# Editing an antibody Fv against an AraC-family regulator

The target is an AraC-family transcriptional regulator from Bacteroidota, possibly a single domain of the protein.

Target sequence: MLRTLTGQSTQQHIHDKLIEQAKEQLAITGLSVSEVAYALGFEHPQSFSRLFKTKTDLSPLAFRQSFQHN

Starting antibody Fv: VH: EVQLLESGGGLVQPGGSLRLSCAASGFTFSDSEMSWVRQAPGKGLEWVSSIEADGGNTYYADSVKGRFTISRDNSKNTLYLQMNSLRAEDTAVYYCARGLGFDDYDPDGAGVWGQGTTVTVSS VL: QAVLTQPASLSASPGASASLTCTLRSGINVGRREVYWYQQKPGSPPQYLLRYFSDSLKQQGSGVPSRFSGSKDASANAGILLISGLQSEDEADYYCMIFPGVSDVFGGGTKLTVL

Computed backbone of the complex, before any changes:
């Protein structure tokens, strides 16, 4: 039912949760992009950066910079 | 110090196959996303394919999907491009590149390209 | 429609400035994109010049002279490569690139002639 309403798979829901967690850490903490990636369980920071760009259209650093000034 | 060296190009007939290799040195290959970019004679750059550091996810331009396969062997620091069902429009210099689209903002090693290997598809 | 549009050629005099544009397709906002720039001389592979998101978030490639700089023109939906104090060795093809989702995209390139 949730899948039908949203059009998203289980994997998409997991990625969406990871990206929301990443946004929070980028906005609140001073962690580097690599540190955020590692904290979220990515073995390679580049994999995190690619997923983040795909979901948000922004790099993690670009998101941090523009977080409060849309 | 960072070096990328492509090989495996050549002359092939339409419908044929080639496998390109890119030998990497001077950096931790297993930590880097790698890409193939091609350039037809007298034309611009065209992104072909990318592969994540662990080889788990691969990405392809629409023009090559289903015909080309990117892969890597991290134990050999080598990137590959298997090209099947080759067409005349695949004729190009093929470049191996490191760091395309990576967000690190570290100038060392970002955007490093090899010298390319030439593929000619002609009857 | 092409995702990135660059003029095919541009000419400028030695010592002058050249402003190379990279216009994004409608529906892709330049304000939300990192714009990458590459230089390519005949017979050579492309070389990374710089990437630009904002004045506070940008990167100059290793060894790239400071007379190369990036900017954006939001009203034109375009990335800009500015080359000031043009020198004869700046004669080359220049490509822009963005990451519009799951793939990288290059512009068609601009041939800069220094006369």
């Amino acid at each position: 039912m949730l899948r039908t309403l949203t059009g998203q798979s289980t994997q998409q829901h997991i990625h969406d949760k990871l990206i929301e967690q990443a946004k929070e850490q980028l906005a609140i903490t001073g962690l580097s992009v690599s540190e955020v990636a590692y904290a979220l369980g990515f073995e390679h920071p580049q994999s995190f950066s690619r997923l983040f760009k795909t979901k948000t259209d922004l790099s993690p650093l670009a998101f941090r910079q523009s977080f409060q000034h849309n | 110090e960072v070096q990328l060296l492509e090989s495996g190009g050549g002359l092939v007939q339409p419908g044929g196959s080639l496998r390109l290799s890119c030998a990497a040195s001077g950096f931790t290959f297993s930590d880097s996303e790698m890409s193939w970019v091609r350039q037809a004679p007298g034309k611009g750059l065209e992104w072909v394919s990318s592969i994540e550091a662990d080889g788990g996810n691969t990405y392809y331009a629409d023009s090559v999907k289903g015909r080309f396969t990117i892969s890597r062997d991290n134990s050999k620091n080598t990137l590959y491009l298997q090209m099947n069902s080759l067409r005349a429009e695949d004729t190009a210099v093929y470049y191996c590149a490191r760091g395309l689209g990576f967000d690190d903002y570290d100038p060392d090693g970002a955007g490093v390209w090899g010298q390319g290997t030439t593929v000619t598809v002609s009857s | 429609q092409a995702v990135l549009t660059q003029p095919a050629s541009l000419s400028a005099s030695p010592g002058a400035s050249a402003s190379l544009t990279c216009t994004l397709r409608s529906g892709i906002n330049v304000g939300r994109r990192e714009v990458y720039w590459y230089q390519q001389k005949p017979g050579s592979p492309p070389q990374y010049l710089l990437r630009y998101f904002s004045d506070s978030l940008k990167q100059q490639g290793s060894g790239v002279p400071s007379r190369f700089s990036g900017s954006k023109d939001a009203s034109a939906n375009a990335g800009i490569l500015l080359i000031s104090g043009l020198q004869s060795e700046d004669e080359a093809d220049y490509y822009c690139m963005i990451f519009p989702g799951v793939s990288d995209v290059f512009g068609g390139g601009t041939k800069l002639t220094v006369l």

The site is mostly helical. It includes a polar patch at His44, Gln46 and Ser47, the basic residues Arg50 and Lys53, a loop carrying Asp57 and Leu58, and a nonpolar stretch from Pro60 to Ala62. Residues are numbered sequentially along each chain, without an antibody numbering scheme. All structures and outcomes here are computed, and none is measured by experiment.

## 1. Heavy-chain F102Y

The heavy-chain edit F102Y, in CDR-H3, is predicted to weaken binding. Phe102 rests against target Gln46, whereas the tyrosine variant cannot be placed reliably on the target. The added hydroxyl may be costly to bury, but there is no dependable structure to confirm this.

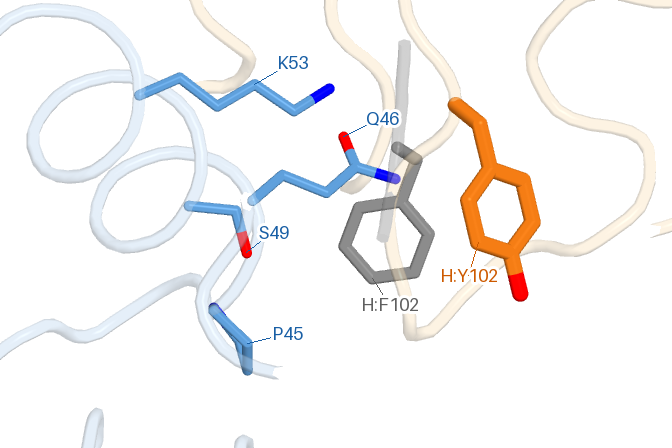
Heavy-chain F102Y, with the old side chain in gray, the new one in orange, and target Pro45, Gln46, Ser49 and Lys53 in blue. Dashes in these pictures mark polar contacts in a single prediction; the text follows the consensus of the predictions, so the two can differ.

## 2. Light-chain V102P

With light-chain V102P, in CDR-L3, predicted affinity rises, and the edit is carried forward. Valine and proline both make a backbone hydrogen bond to target Arg50, so the contacts do not explain the gain. Proline restricts the backbone and may steady the loop in a shape that suits this bond.

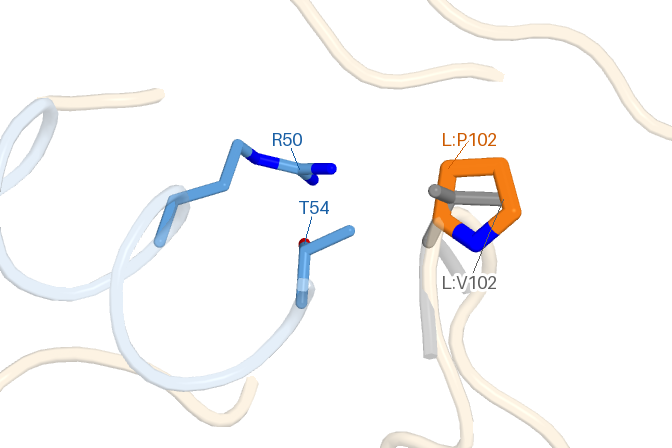
Light-chain V102P beside target Arg50 and Thr54.

## 3. Heavy-chain E52D

Computed binding goes down with heavy-chain E52D, in CDR-H2. Glu52 hydrogen-bonds to target Ser47 and lies against Arg50, while the aspartate variant has no well-defined binding mode. Aspartate keeps the charge but is one methylene shorter, which suggests that reach matters here.

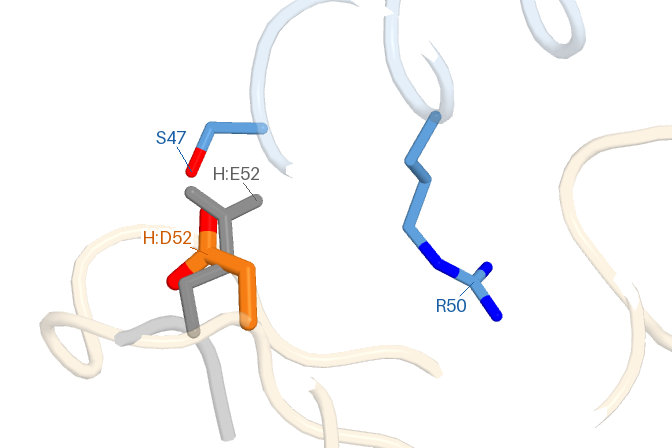
Heavy-chain E52D with target Ser47 and Arg50.

## 4. Heavy-chain A53P

Heavy-chain A53P, also in CDR-H2, is expected to help and joins the best design so far. Alanine sits against target His44, and proline does the same. With the partner unchanged, the benefit may come from a stiffer loop or a closer fit between the proline and histidine rings.

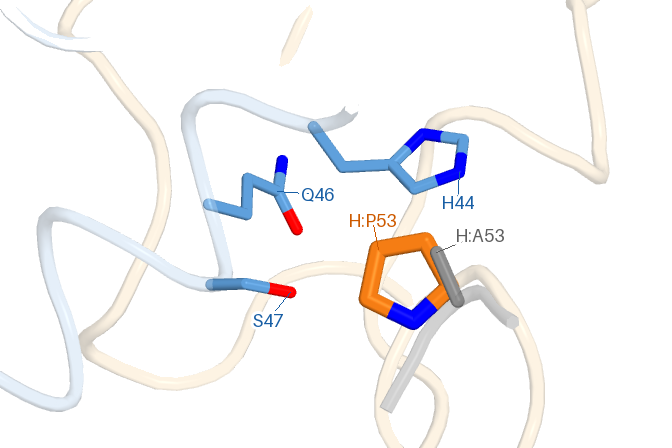
Heavy-chain A53P near target His44, Gln46 and Ser47.

## 5. Heavy-chain F102Y

Tried with both prolines in place, heavy-chain F102Y is inferior by the score. Phe102 now lies along target Arg50 and Lys53. Tyrosine keeps both contacts and adds a hydrogen bond to Arg50. A polar group must shed water to enter an interface, and the new bond may not repay that cost. Phenylalanine stays.

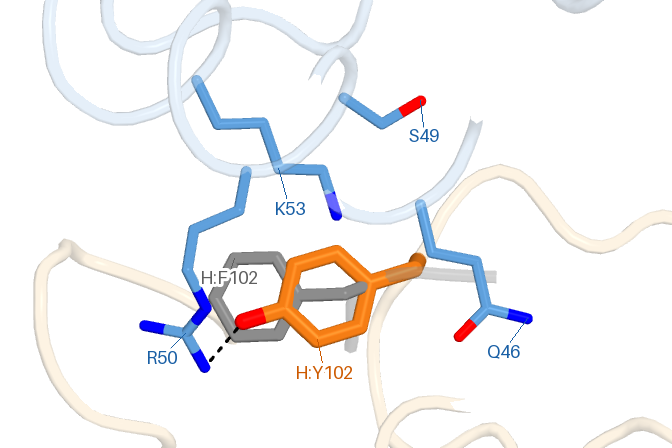
Heavy-chain F102Y among target Gln46, Ser49, Arg50 and Lys53.

## 6. Light-chain R32G

Light-chain R32G, in CDR-L1, makes predicted affinity fall sharply. Arg32 hydrogen-bonds to the backbone of target Thr56 and leans on Leu58. With glycine, no trustworthy complex emerges. Removing the side chain sacrifices both a hydrogen-bond donor and a long packing surface, and it may also loosen the loop.

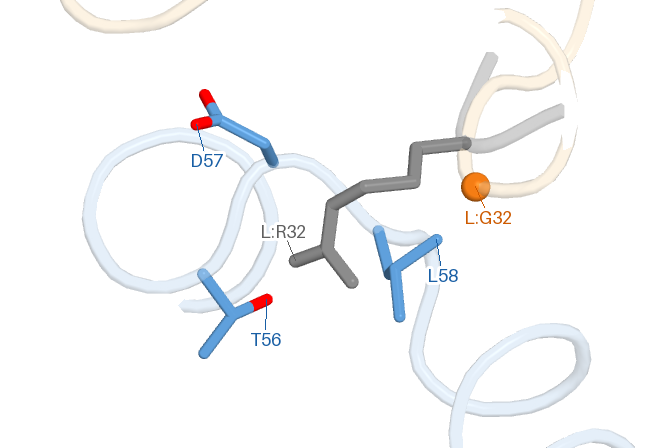
Light-chain R32G beside target Thr56, Asp57 and Leu58.

## 7. Light-chain R33Y

At the next CDR-L1 position, light-chain R33Y is expected to hurt. Arg33 lies against target Asp57 and forms a salt bridge with it, whereas tyrosine only grazes that residue. Elsewhere, heavy-chain Glu52 shifts its packing from target Arg50 to Ser47. The lost charge pair is the likeliest cause.

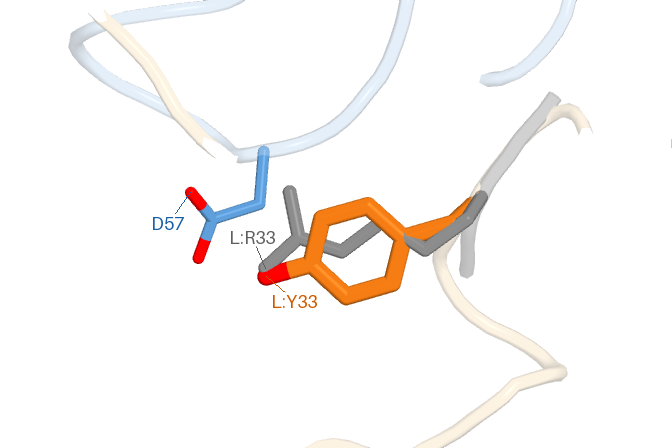
Light-chain R33Y with target Asp57.

## 8. Light-chain L57I

The light-chain edit L57I, in CDR-L2, is predicted to weaken binding greatly. Leu57 nestles against target Leu61 and Ala62, but the placement of the isoleucine variant is uncertain. The two side chains are equal in size and similarly nonpolar, so shape probably matters, since isoleucine branches closer to the backbone.

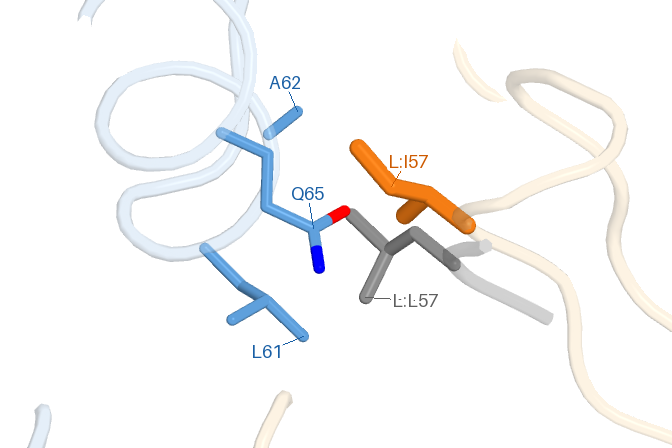
Light-chain L57I near target Leu61, Ala62 and Gln65.

## 9. Heavy-chain G99L with light-chain F53V/P100R

This trial combines heavy-chain G99L in CDR-H3 with light-chain F53V/P100R in CDR-L2 and CDR-L3. Computed binding goes up by a wide margin, and all three edits are kept. Neither heavy-chain position 99 nor light-chain position 100 touches the target consistently, before or after. Light-chain Phe53 covers target Leu58, Ala62 and Gln65, while the smaller valine merely brushes Ala62.

The new contacts arise at unedited residues of CDR-H3. Heavy-chain Leu100 gains a backbone hydrogen bond to target Gln46, and heavy-chain Asp104 bonds to the backbone of target Val33. Heavy-chain Phe102 moves from target Arg50 and Lys53 to Gln46, and heavy-chain Gly101 gives up its backbone bond to target Lys53. The loop appears to settle into a more favorable position, although no single edit can be credited.

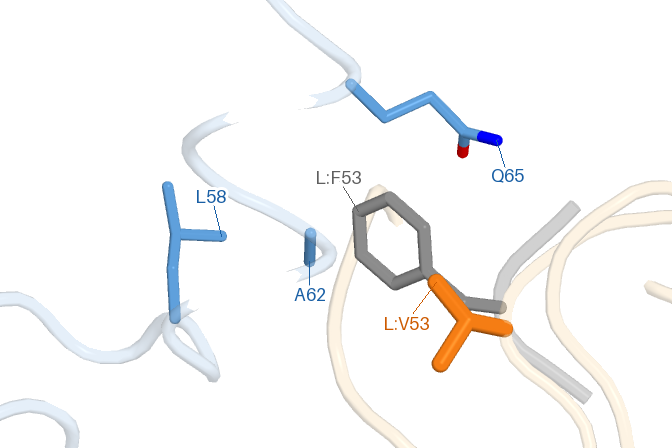
Light-chain F53V with target Leu58, Ala62 and Gln65.

## 10. Light-chain F99L

Light-chain F99L, in CDR-L3, is far inferior by the score. Phe99 spans target Arg50 and Lys53, but leucine reaches only Lys53. Heavy-chain Glu52 also loses its hold on target Ser47 and Arg50. Salt bridges appear from light-chain Glu34 to target Lys53 and from light-chain Asp104 to target Arg50, yet they do not compensate. A broad aromatic face probably suits these long, cationic side chains better than leucine does.

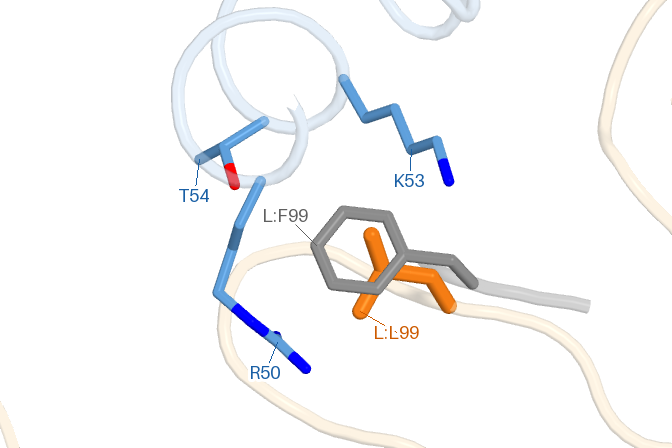
Light-chain F99L beside target Arg50, Lys53 and Thr54.

## 11. Heavy-chain Y59N

With heavy-chain Y59N, in CDR-H2, predicted affinity falls steeply. Tyr59 presses against target Arg50, which the short asparagine scarcely reaches, and heavy-chain Glu52 again lets go of target Ser47 and Arg50. Heavy-chain Glu33 gains packing against target Arg50 and light-chain Glu34 pairs with target Lys53, but these contacts seem a poor substitute for the ring.

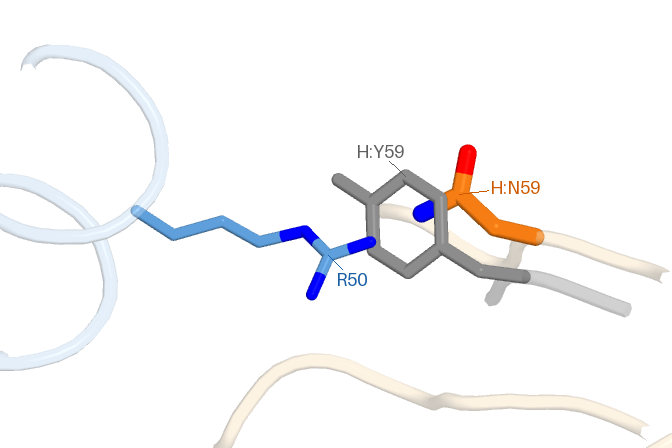
Heavy-chain Y59N with target Arg50.

## 12. Heavy-chain Y59L/D103Q with light-chain L57I

Together, heavy-chain Y59L/D103Q and light-chain L57I are expected to hurt severely. In the best design so far, heavy-chain Asp103 of CDR-H3 fits against target Val33, Pro60 and Leu61 and hydrogen-bonds to Ser49. Heavy-chain Tyr59 meets target Arg50, and light-chain Leu57 meets target Leu61 and Ala62. The variant yields no reliable structure for comparison. Because L57I alone is very damaging in trial 8, the effects of the other two edits remain open.

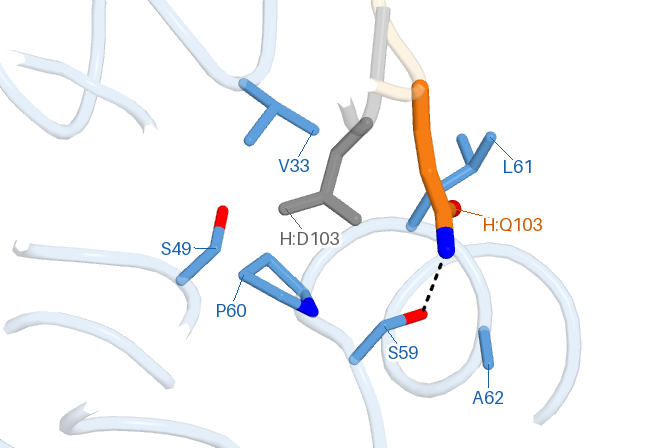
Heavy-chain D103Q among target Val33, Ser49, Ser59, Pro60, Leu61 and Ala62.

## 13. Heavy-chain E33L

Heavy-chain E33L, in CDR-H1, is predicted to weaken binding. Leucine retains the backbone hydrogen bond to target Gln46 and packs against Gln46 and Arg50, but it cannot form glutamate's salt bridge with Arg50. In the heavy chain, Ser30 and Leu100 lose their backbone bonds to target His44 and Gln46, respectively, and Glu52 comes away from target Arg50. Light-chain Glu34 gains a salt bridge with target Lys53. Charge pairing appears to be worth more here than nonpolar contact.

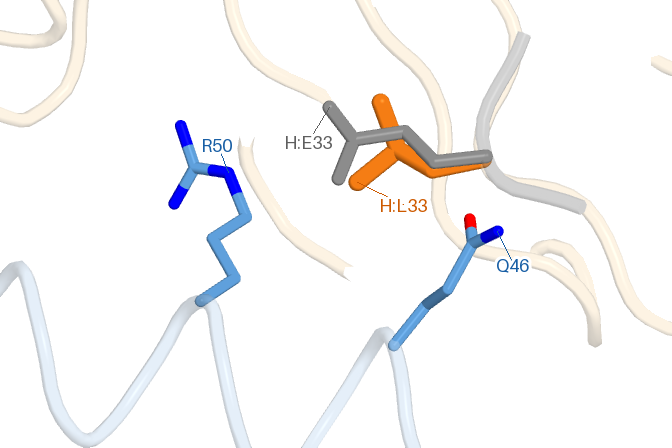
Heavy-chain E33L near target Gln46 and Arg50.

## 14. Light-chain R33Y

When light-chain R33Y is made after the edits of trial 9, computed binding goes down. This time tyrosine does lie against target Asp57, and no contacts change elsewhere. Only the salt bridge is missing, which supports the inference that arginine's positive charge is what counts.

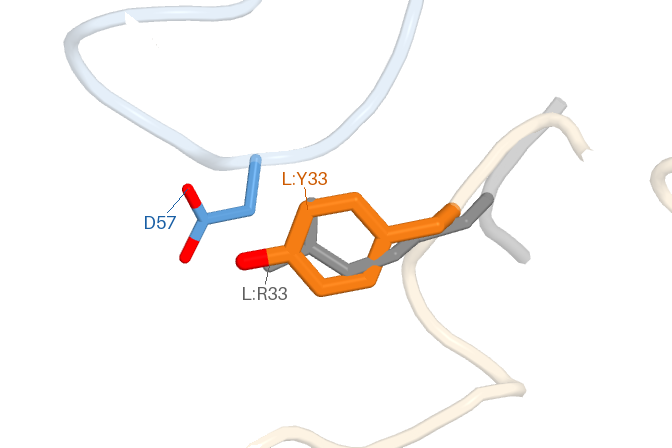
Light-chain R33Y beside target Asp57.

## 15. Light-chain P102Y

Light-chain P102Y, in CDR-L3, leaves predicted affinity about level, so proline stays. Tyrosine forfeits the backbone bond to target Arg50 and only skims Arg50 and Thr54. Heavy-chain Glu52 loses its contacts with target Ser47 and Arg50, and heavy-chain Leu100 its bond to target Gln46.

In exchange, heavy-chain Asp103 and light-chain Asp104 form salt bridges with target Lys53 and Arg50, respectively, and light-chain Gly101 makes a backbone bond to target Asp57. These gains and losses may roughly cancel.

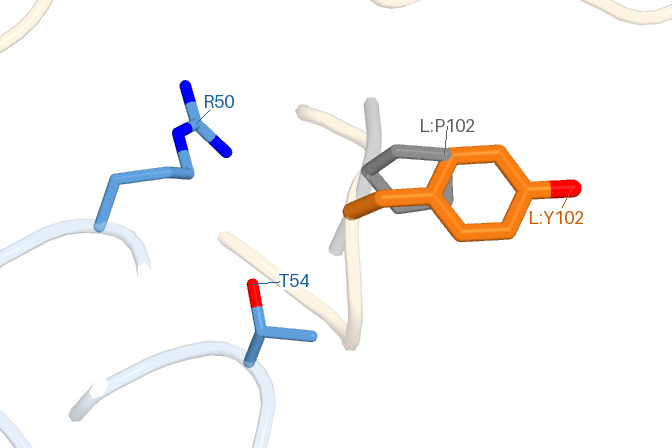
Light-chain P102Y with target Arg50 and Thr54.

## 16. Light-chain L57Q

Light-chain L57Q, in CDR-L2, is inferior by the score. Glutamine preserves leucine's contacts with target Leu61 and Ala62, extends to Gln65, and hydrogen-bonds to Ser59 and the Ala62 backbone. Heavy-chain Glu33 also gains packing against target Arg50, and light-chain Glu34 a salt bridge with target Lys53. These additions do not explain the decline. Taken with L57I, the result suggests that this patch prefers both the shape and the nonpolar character of leucine.

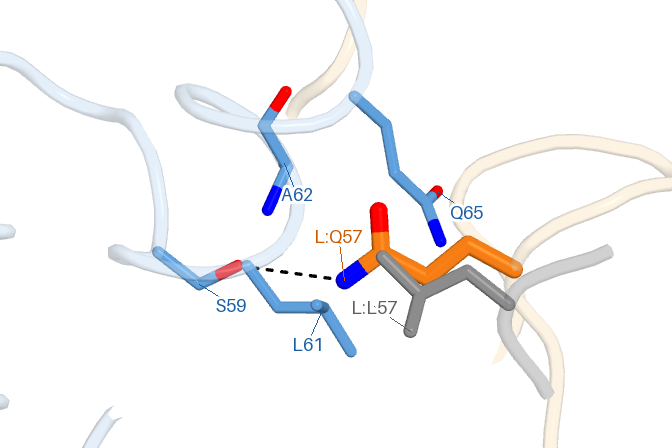
Light-chain L57Q among target Ser59, Leu61, Ala62 and Gln65.

## The final design

The best design overall comes from trial 9 and carries heavy-chain A53P/G99L and light-chain F53V/P100R/V102P. Its predicted binding is far stronger than that of the starting design, and its interface is modelled with confidence.

Final sequence: VH: EVQLLESGGGLVQPGGSLRLSCAASGFTFSDSEMSWVRQAPGKGLEWVSSIEPDGGNTYYADSVKGRFTISRDNSKNTLYLQMNSLRAEDTAVYYCARLLGFDDYDPDGAGVWGQGTTVTVSS VL: QAVLTQPASLSASPGASASLTCTLRSGINVGRREVYWYQQKPGSPPQYLLRYVSDSLKQQGSGVPSRFSGSKDASANAGILLISGLQSEDEADYYCMIFRGPSDVFGGGTKLTVL

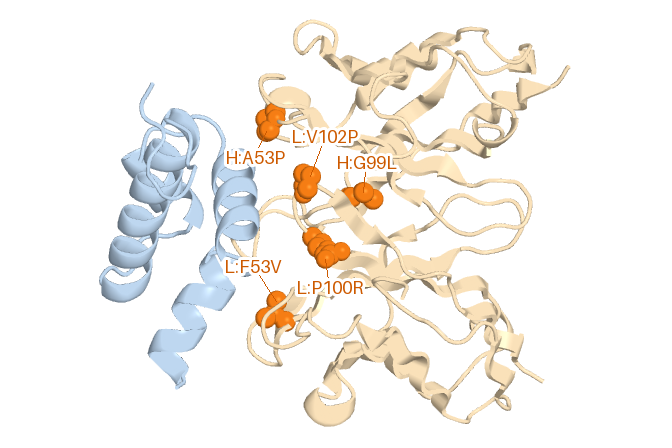
The final complex, with the target in pale blue, the binder in pale orange, and side chains that differ from the start as orange spheres.

## What this target wants from a binder

The predictions favor surrounding target Arg50 with aromatic rings and acids: heavy-chain Tyr59, light-chain Phe99, heavy-chain Glu33, and heavy-chain Glu52, which also reaches target Ser47. Target Asp57 and Leu58 are best served by light-chain Arg33 and Arg32, and target Leu61 and Ala62 by light-chain Leu57.

In heavy-chain CDR-H3, the favored arrangement puts Phe102 on target Gln46, Asp103 beside target Ser49, and Asp104 along target Ser32 to Ser34. It accompanies heavy-chain G99L and light-chain F53V/P100R, which are supported only as a set. Proline is expected to help at heavy-chain position 53 and light-chain position 102, although tyrosine does about as well at the latter.

The predictions disfavor removing the rings around target Arg50, breaking the salt bridges to target Arg50 or Asp57, and shortening heavy-chain Glu52 or light-chain Arg32. They also argue against tyrosine at heavy-chain position 102 and against isoleucine or glutamine at light-chain position 57, even where the edit looks conservative or adds a hydrogen bond.